Side-chain swaps in a minibinder directed at YqeK

A lysine on one helix of the target, offering both a long hydrocarbon stem and a charged tip, was the most distinctive residue of the site. The target was YqeK, a symmetrical bis(5'-nucleosyl)-tetraphosphatase from Sporomusaceae, and the binder was a 67-residue minibinder. All structures and effects on binding described here were computed, and are presumably reasonable estimates rather than measurements.

Target sequence: MDVEIIFREVKKELSSKRFAHTQGVINKAIELAQRHEGNVEQARLAALLHDVVREWTPAQWLAEAKNMGLVIDEAALHSPVLLHAPLAAGVAKKRFGVTDETVLRAIARHTIGGTGLSLLDKIIYLADGLEEGRSYKGVAELRQLALQDVDAAMLAVYDQTLRYMIKREEAIHPETIAGRNELLWRRDQ

Starting design: GEEEERRDLEEFAKEFRALMEIFLEQVALGSAGSLRHAGIVLRLAIEMREDAIRRHDPRKVFAALAQ

Modelled complex:
Amino acid sequence: MDVEIIFREVKKELSSKRFAHTQGVINKAIELAQRHEGNVEQARLAALLHDVVREWTPAQWLAEAKNMGLVIDEAALHSPVLLHAPLAAGVAKKRFGVTDETVLRAIARHTIGGTGLSLLDKIIYLADGLEEGRSYKGVAELRQLALQDVDAAMLAVYDQTLRYMIKREEAIHPETIAGRNELLWRRDQ
Amino acid sequence: GEEEERRDLEEFAKEFRALMEIFLEQVALGSAGSLRHAGIVLRLAIEMREDAIRRHDPRKVFAALAQ
Repeated sequence: MDVEIIFREVKKELSSKRFAHTQGVINKAIELAQRHEGNVEQARLAALLHDVVREWTPAQWLAEAKNMGLVIDEAALHSPVLLHAPLAAGVAKKRFGVTDETVLRAIARHTIGGTGLSLLDKIIYLADGLEEGRSYKGVAELRQLALQDVDAAMLAVYDQTLRYMIKREEAIHPETIAGRNELLWRRDQ
Repeated sequence: GEEEERRDLEEFAKEFRALMEIFLEQVALGSAGSLRHAGIVLRLAIEMREDAIRRHDPRKVFAALAQ
């Protein structure tokens, strides 16, 4: 399916505010792909679709995850919003005809990360947290780090996410911890 | 129109059945934790059905679930 058609359909699915965020993620993902010699068109497409089901209800996230045969773990039962990433990948495939598994995986993993991330997976994860609409303390420094060292930026964003989740007393998905450990252990070789 | 209503009722029924499958799975596990999850899922299913009844004739909503 033509990317321009997908763009128009995603715009219909999202509020103006969420679509503005999506535009920011597209721009940041392209920048990171260009800087790190990644695939710009894959980055554009994954970023465009990453949040396409973000504004569904918790009931819809659970129901559609069940209907698609996705894993609904204990974390998803407590926090159904975690399902929006794998659901967006499912919608990208079934509704928009995306067959590129590299793109689909980057979409599916953009919220919790994990082990064995590709460059594209990391680019989308970072773009989501670092797009230019973000205004949290320290984001400018993290953007500069991402331009210099993708894995160092991943570690820093994992740390920020974990501190935020602990402070808010929210559950932490085990795959986020596993992904952080993998990068940390590789850095320390 | 009637076609838009029919499509909406079919989607509702599909989603409601999926939630009830999750509910039954959690009840079958039988732990205190899974029973709390079952309660959460059931509440969401009931709210979805109540919303469908606000949007449509209740008889059509119940008929959609009977399929």

In the starting model, the binder's first helix lay against that lysine, Lys66, and the surrounding target stretch from Ala59 to Asn67. Its second helix reached the target's Pro58 and Ala59 and a further patch formed by Glu74, Leu77 and His78. Each variant was made from the best design so far, initially the starting design.

1. The swap Ala18→Glu altered a small residue of the binder's first helix that rested against the target's Ala63 and Lys66. It yielded a binder predicted to grip the target far less firmly than the starting design. No reliable bound arrangement emerged. Although glutamate might in principle pair with the lysine, there was probably too little room between the helices for the longer side chain.

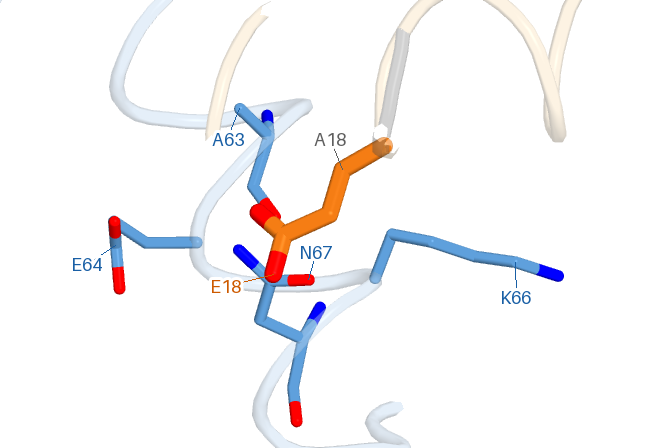
Ala18→Glu, with the old side chain in gray, the new one in orange, and target residues Ala63, Glu64, Lys66 and Asn67 in blue. Here and below, any dashes link polar atoms that lie close in one sampled model; the description keeps to bonds found in a majority of the models.

2. On the binder's second helix, Leu44→Lys replaced a leucine that touched the target's Pro58 and Ala59. This variant was expected to bind much less tightly than the starting design, and its position on the target was uncertain. Those two nonpolar side chains offered nothing to compensate a charge, which was the likely difficulty.

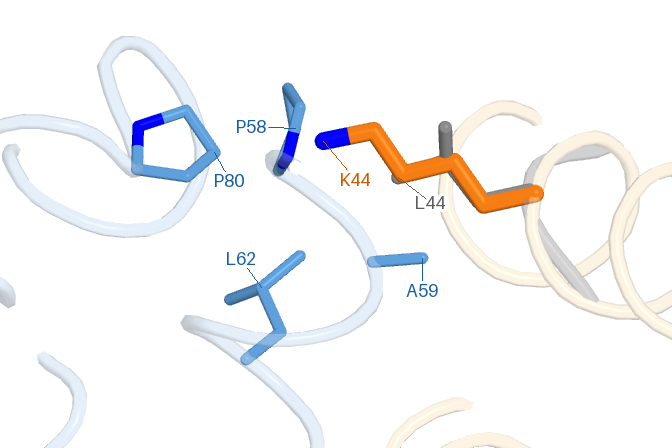
Leu44→Lys beside target residues Pro58, Ala59, Leu62 and Pro80.

3. Leu19→Phe enlarged a first-helix residue nestled among the target's Ala59, Leu62 and Ala63. With phenylalanine in place, the modelled binder fell far short of the starting design and could not be placed with confidence. Since the side chain remained hydrophobic, the size and rigid shape of the ring were presumably at fault.

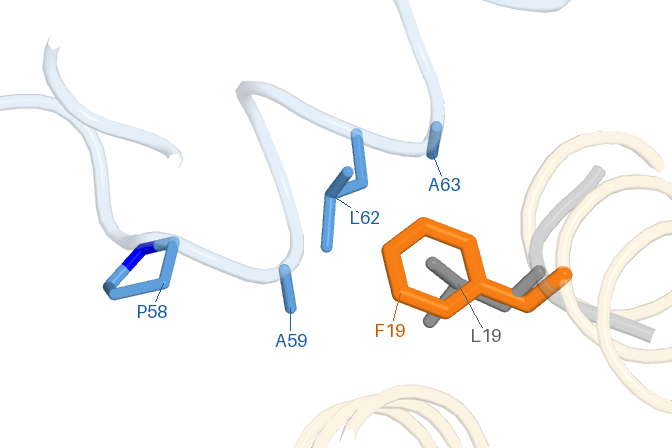
Leu19→Phe with Pro58, Ala59, Leu62 and Ala63 of the target.

4. Leu44→Ile moved the branch point of the binder side chain lying on the target's Pro58 and Ala59. The resulting binder was predicted to grip about as firmly as the starting design. Isoleucine touched Ala59 and Leu62 instead, while the binder's Lys14 lost contact with the target's Asn67 and its Glu15 no longer sat near the like-charged Glu64. One aliphatic side chain apparently served about as well as the other, and the swap was not carried forward.

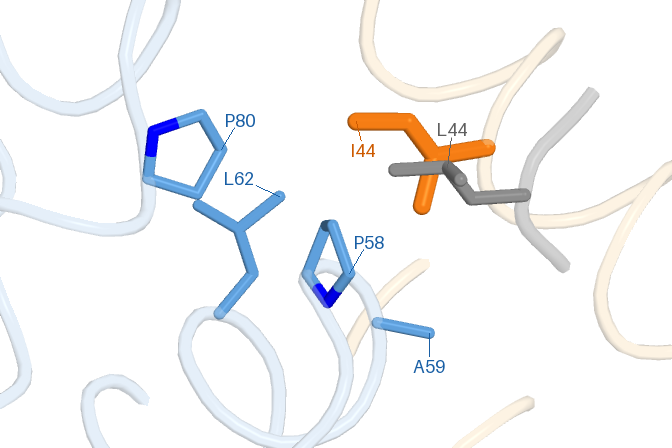
Leu44→Ile with target residues Pro58, Ala59, Leu62 and Pro80.

5. Glu15→His and Ile22→Ala were made together in the binder's first helix. Glu15 had touched the target's Ala63, close to the negative charge of Glu64, and Ile22 had lain against Leu62, Lys66 and Ile72. The variant was computed to bind far less tightly than the starting design, and no dependable complex was obtained. Shortening the isoleucine may have removed important hydrophobic packing, but its effect could not be separated from that of the histidine.

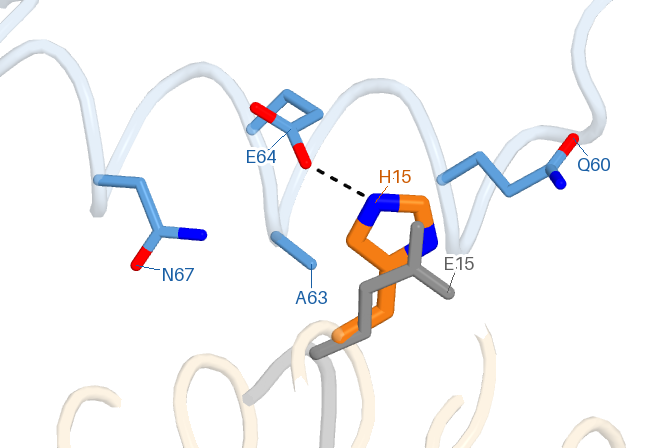
Glu15→His near the target's Gln60, Ala63, Glu64 and Asn67.

6. His37→Asp changed a second-helix residue that leaned on the target's Glu74, Leu77 and His78 and formed a hydrogen bond to His78. With aspartate in place, the binder was predicted to underperform the starting design by a wide margin. Its placement was unresolved. A short acidic side chain would plausibly give up the packing of the ring while bringing a repulsive charge toward Glu74.

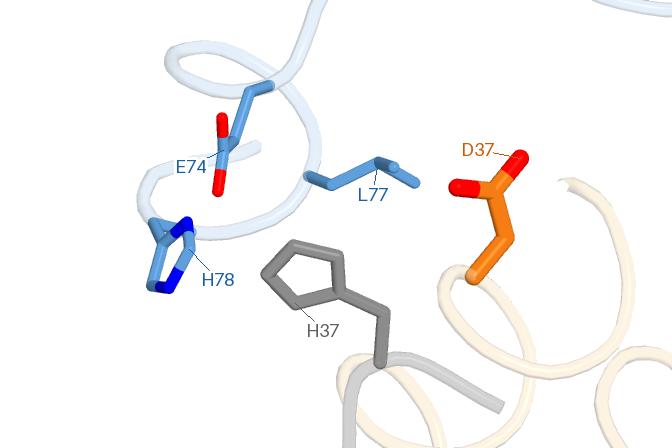
His37→Asp alongside target residues Glu74, Leu77 and His78.

7. Leu44→Glu put an acid where the binder's leucine met the target's Pro58 and Ala59. It gave a binder with a much weaker computed grip than the starting design and no well-defined position on the target. Both charges had now fared poorly where isoleucine was tolerated, suggesting that this position needed a nonpolar side chain.

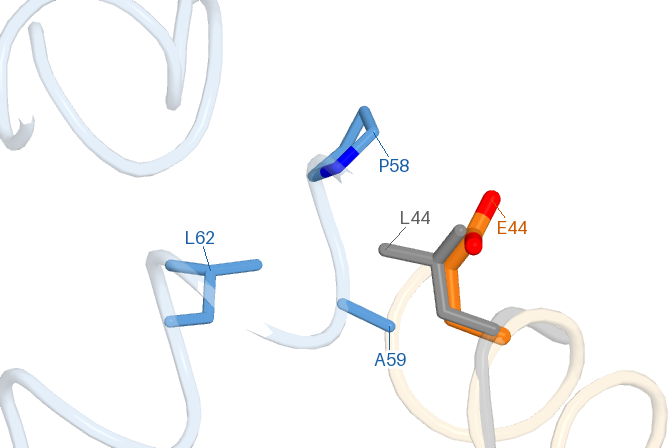
Leu44→Glu with the target's Pro58, Ala59 and Leu62.

8. Ala18→Phe was combined with Glu25→Gln, both in the first helix. The alanine had sat against the target's Ala63 and Lys66, and the glutamate had formed a salt bridge with that same lysine. This variant was expected to bind far less tightly than the starting design. No trustworthy contacts could be assigned, and crowding by the ring, loss of the charge pair, or both could have been responsible.

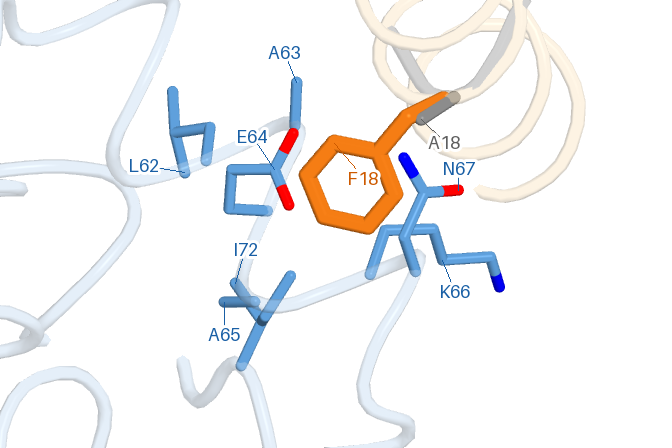
Ala18→Phe with the target stretch from Leu62 to Asn67, together with Ile72.

9. Glu25→Trp exchanged the binder's salt-bridge partner for the target's Lys66 for a large aromatic residue. With tryptophan in place, the binder greatly underperformed the starting design in the prediction and found no convincing bound position. This single swap suggested that the charge pair mattered, although the bulk of the indole ring may have added a penalty of its own.

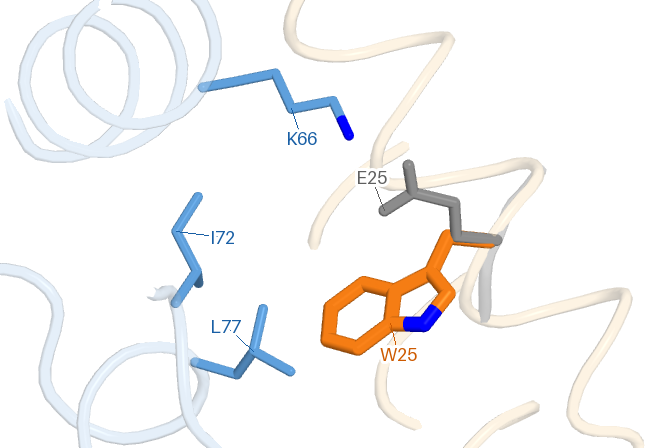
Glu25→Trp near target residues Lys66, Ile72 and Leu77.

10. Ile22→Asp was paired with Glu25→Trp, altering both the binder's packing against the target's Leu62, Lys66 and Ile72 and its salt bridge to Lys66. The pair yielded a binder predicted to hold the target far less firmly than the starting design, with no reliable interface. Aspartate would be expected to suit that largely hydrophobic patch poorly, but the tryptophan had been very damaging alone, so little could be concluded about position 22.

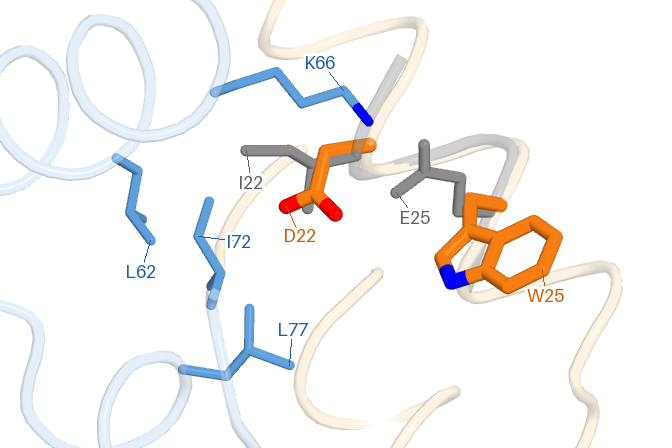
Ile22→Asp and Glu25→Trp with the target's Leu62, Lys66, Ile72 and Leu77.

11. Ala18→His introduced a polar ring where the binder's methyl group met the target's Ala63 and Lys66. The variant was modelled as binding much less tightly than the starting design, and its bound geometry remained uncertain. Glutamate and histidine differ in chemistry but are both considerably larger than alanine, so lack of space was the simplest shared explanation.

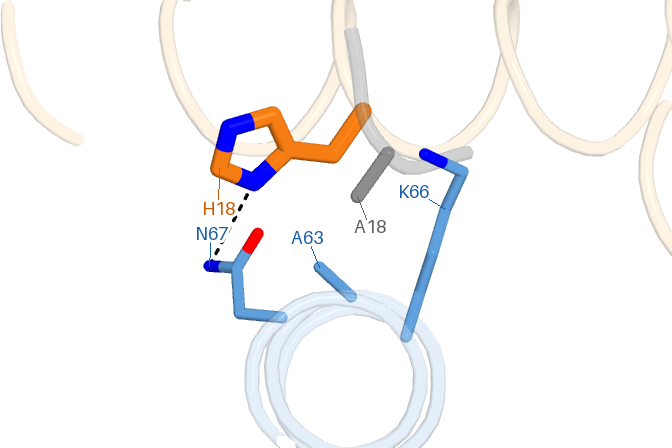
Ala18→His beside Ala63, Lys66 and Asn67 of the target.

12. Ile40→Lys changed a second-helix residue that had made no consistent contact with the target. With lysine in place, the binder was predicted to outperform the starting design by a wide margin. Lys40 formed hydrogen bonds to the backbone of the target's Leu77 and His78 and lay against Pro80, while the binder's His37 shifted its hydrogen bond from His78 to Glu74. The long side chain probably brought its amino group within reach of carbonyl oxygens left exposed where a target helix gave way to a loop. This variant became the best design so far.

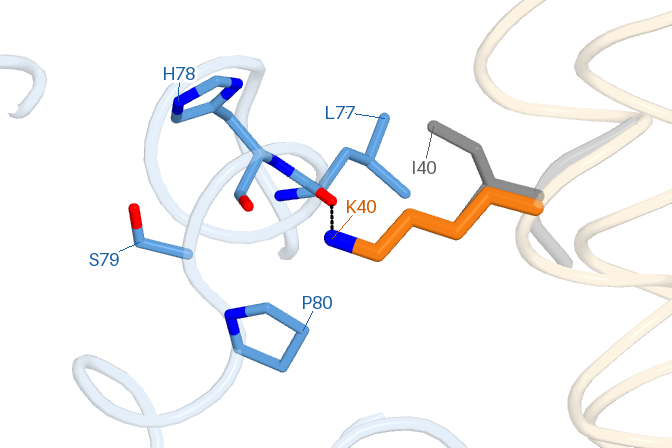
Ile40→Lys with target residues Leu77, His78, Ser79 and Pro80.

13. Leu19→His and Glu25→Arg were introduced into the Lys40 design. The leucine had occupied the nonpolar patch around the target's Leu62 and Ala63, and the glutamate had paired with Lys66. The swaps produced a binder expected to grip far less firmly than the best design so far, and no credible complex resulted. A polar ring on that patch and a positive charge facing the lysine were both plausible causes, though neither was tested alone.

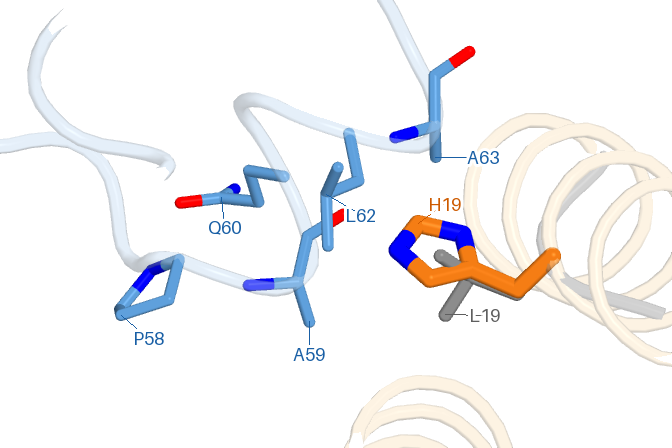
Leu19→His among the target's Pro58, Ala59, Gln60, Leu62 and Ala63.

14. Glu21→Tyr and His37→Phe altered one residue on each binder helix. Glu21 had rested on the target's Lys66, and His37 had touched Leu77 and His78 while hydrogen-bonding to Glu74. The variant was predicted to bind less tightly than the best design so far. Tyr21 only grazed Lys66, and Phe37 kept the packing but could not form the hydrogen bond. Contacts also disappeared between the binder's Ile22 and the target's Ile72, between Lys40 and the Leu77 backbone, and between Leu44 and Pro58. The interface seemed to have loosened broadly, and either swap could have contributed.

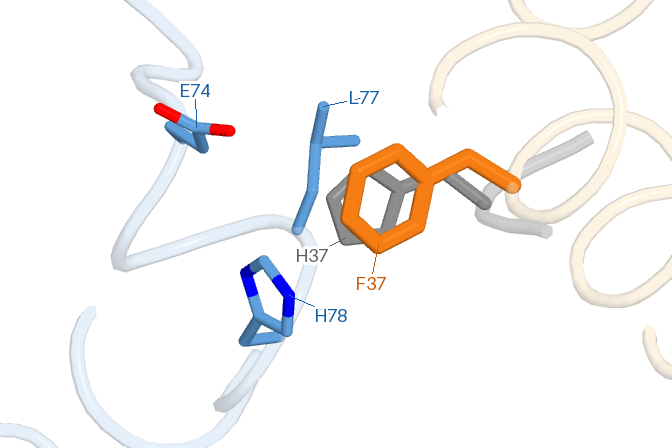
His37→Phe next to target residues Glu74, Leu77 and His78.

15. Leu19→Lys replaced the first-helix leucine that covered the surface around the target's Leu62 and Ala63. With this lysine in place, the modelled binder fell far below the best design so far and had no settled position on the target. Burying a charge against nonpolar side chains was probably costly. Taken with the phenylalanine variant, this suggested that both shape and hydrophobicity counted at position 19.

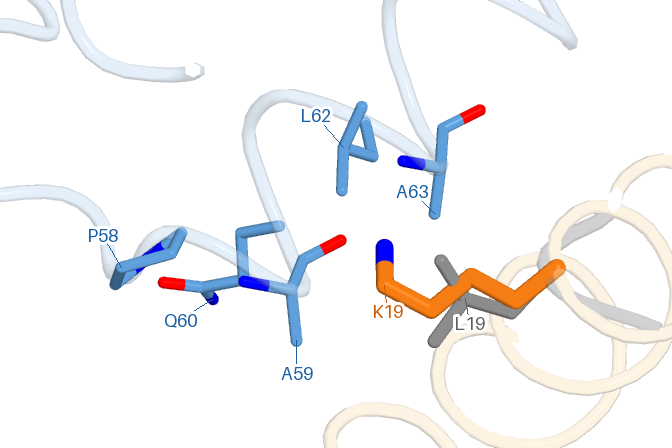
Leu19→Lys with Pro58, Ala59, Gln60, Leu62 and Ala63 of the target.

16. Glu15→Asn substituted a shorter, neutral side chain for a first-helix glutamate that, in the Lys40 design, touched the target's Ala63 and the like-charged Glu64. It yielded a binder predicted to grip more firmly than the best design so far. Asn15 stayed against Ala63 and formed hydrogen bonds to Glu64 and Asn67. An amide can both donate and accept hydrogen bonds, and here it likely turned a repulsion into a favorable polar contact. The swap was carried forward with Lys40.

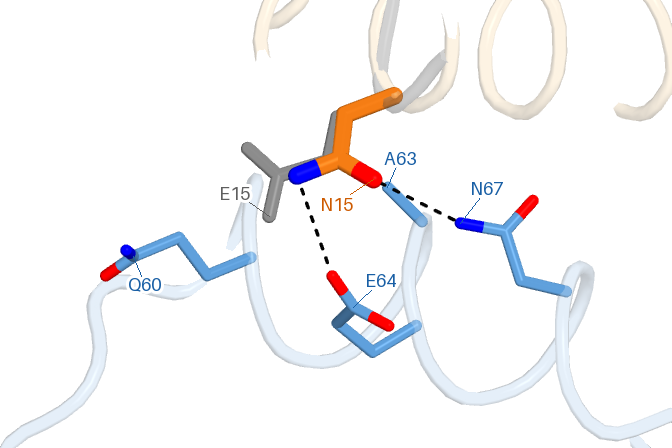
Glu15→Asn with target residues Gln60, Ala63, Glu64 and Asn67.

17. Leu19→Glu and Leu44→Val changed a leucine on each binder helix. Leu19 now touched the target's Leu62 and Ala63, and Leu44 lay on Pro58 and Ala59. The variant was expected to bind far less tightly than the best design so far, and its interface could not be modelled reliably. A penalty for charge at position 19 would agree with the lysine result there, although the shorter valine might also have weakened the packing.

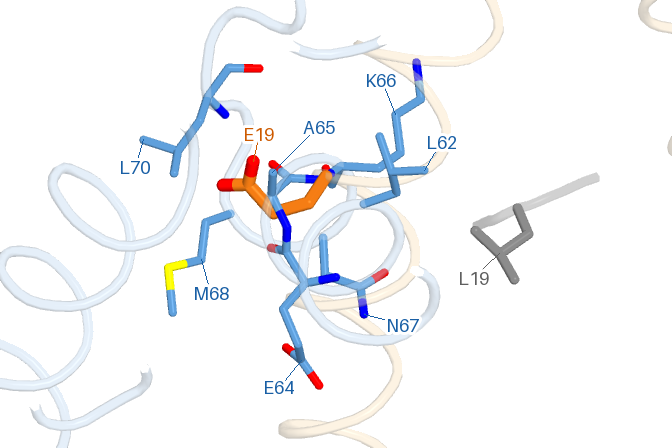
Leu19→Glu with target residues including Leu62, Glu64, Lys66 and Asn67.

18. Glu11→Arg in the first helix was combined with Met48→Tyr in the second. Glu11 had sat near the like charge of the target's Glu64, and Met48 had touched Ala59. With both swaps in place, the binder was predicted to outperform the best design so far. Arg11 formed a salt bridge with Glu64 and Tyr48 remained against Ala59, although the binder's Leu19 lost contact with Leu62 and its Leu44 with Ala59. Exchanging repulsion for attraction was a plausible source of the gain, but the share of each swap was unknown. Both were kept.

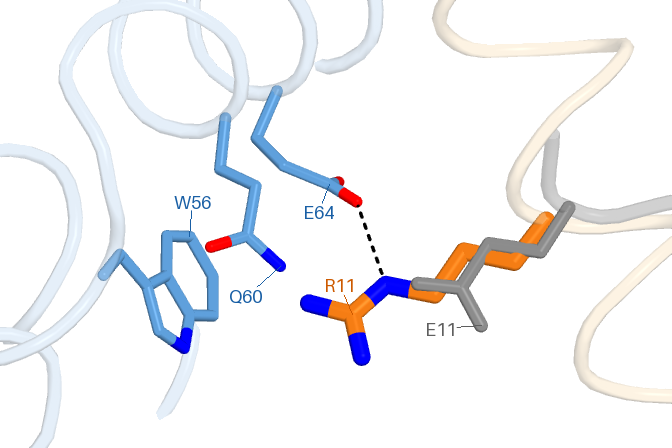
Glu11→Arg near the target's Trp56, Gln60 and Glu64.

The best design overall carried Glu11→Arg, Glu15→Asn, Ile40→Lys and Met48→Tyr. It ranked far above the starting design in the predictions, and its interface was modelled with confidence.

Final design: GEEEERRDLERFAKNFRALMEIFLEQVALGSAGSLRHAGKVLRLAIEYREDAIRRHDPRKVFAALAQ

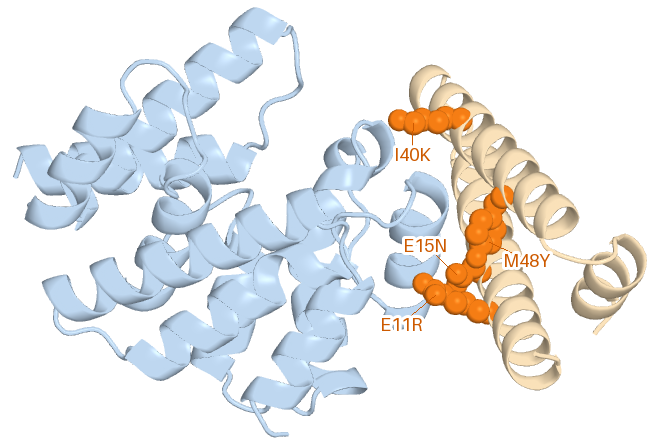
The whole final complex, with the target in pale blue, the binder in pale orange, and the side chains that differ from the starting design as orange spheres.

At the center of the interface, the predictions favored closely fitted nonpolar side chains on the binder: a small alanine at position 18 against the target's Ala63 and Lys66, leucine at 19 over Ala59 and Ala63, and leucine or isoleucine at 44 near Pro58 and Ala59. The best design also had isoleucine at 22 against Leu62, Lys66 and Ile72, and tyrosine at 48 on Ala59, although neither position was varied alone.

Around that center, they favored polar groups matched to the target. Lysine at binder position 40, bonding to the backbone of Leu77 and His78, gave the largest predicted gain. The target's Lys66 was best met by glutamate at 25, and its Glu64 by a neutral amide at 15 and probably a positive charge at 11. Histidine at 37 remained the preferred residue beside Leu77. The predictions argued against larger side chains at 18, an aromatic ring or a charge at 19, either charge at 44, an acid at 37, and giving up the acidic partner of Lys66.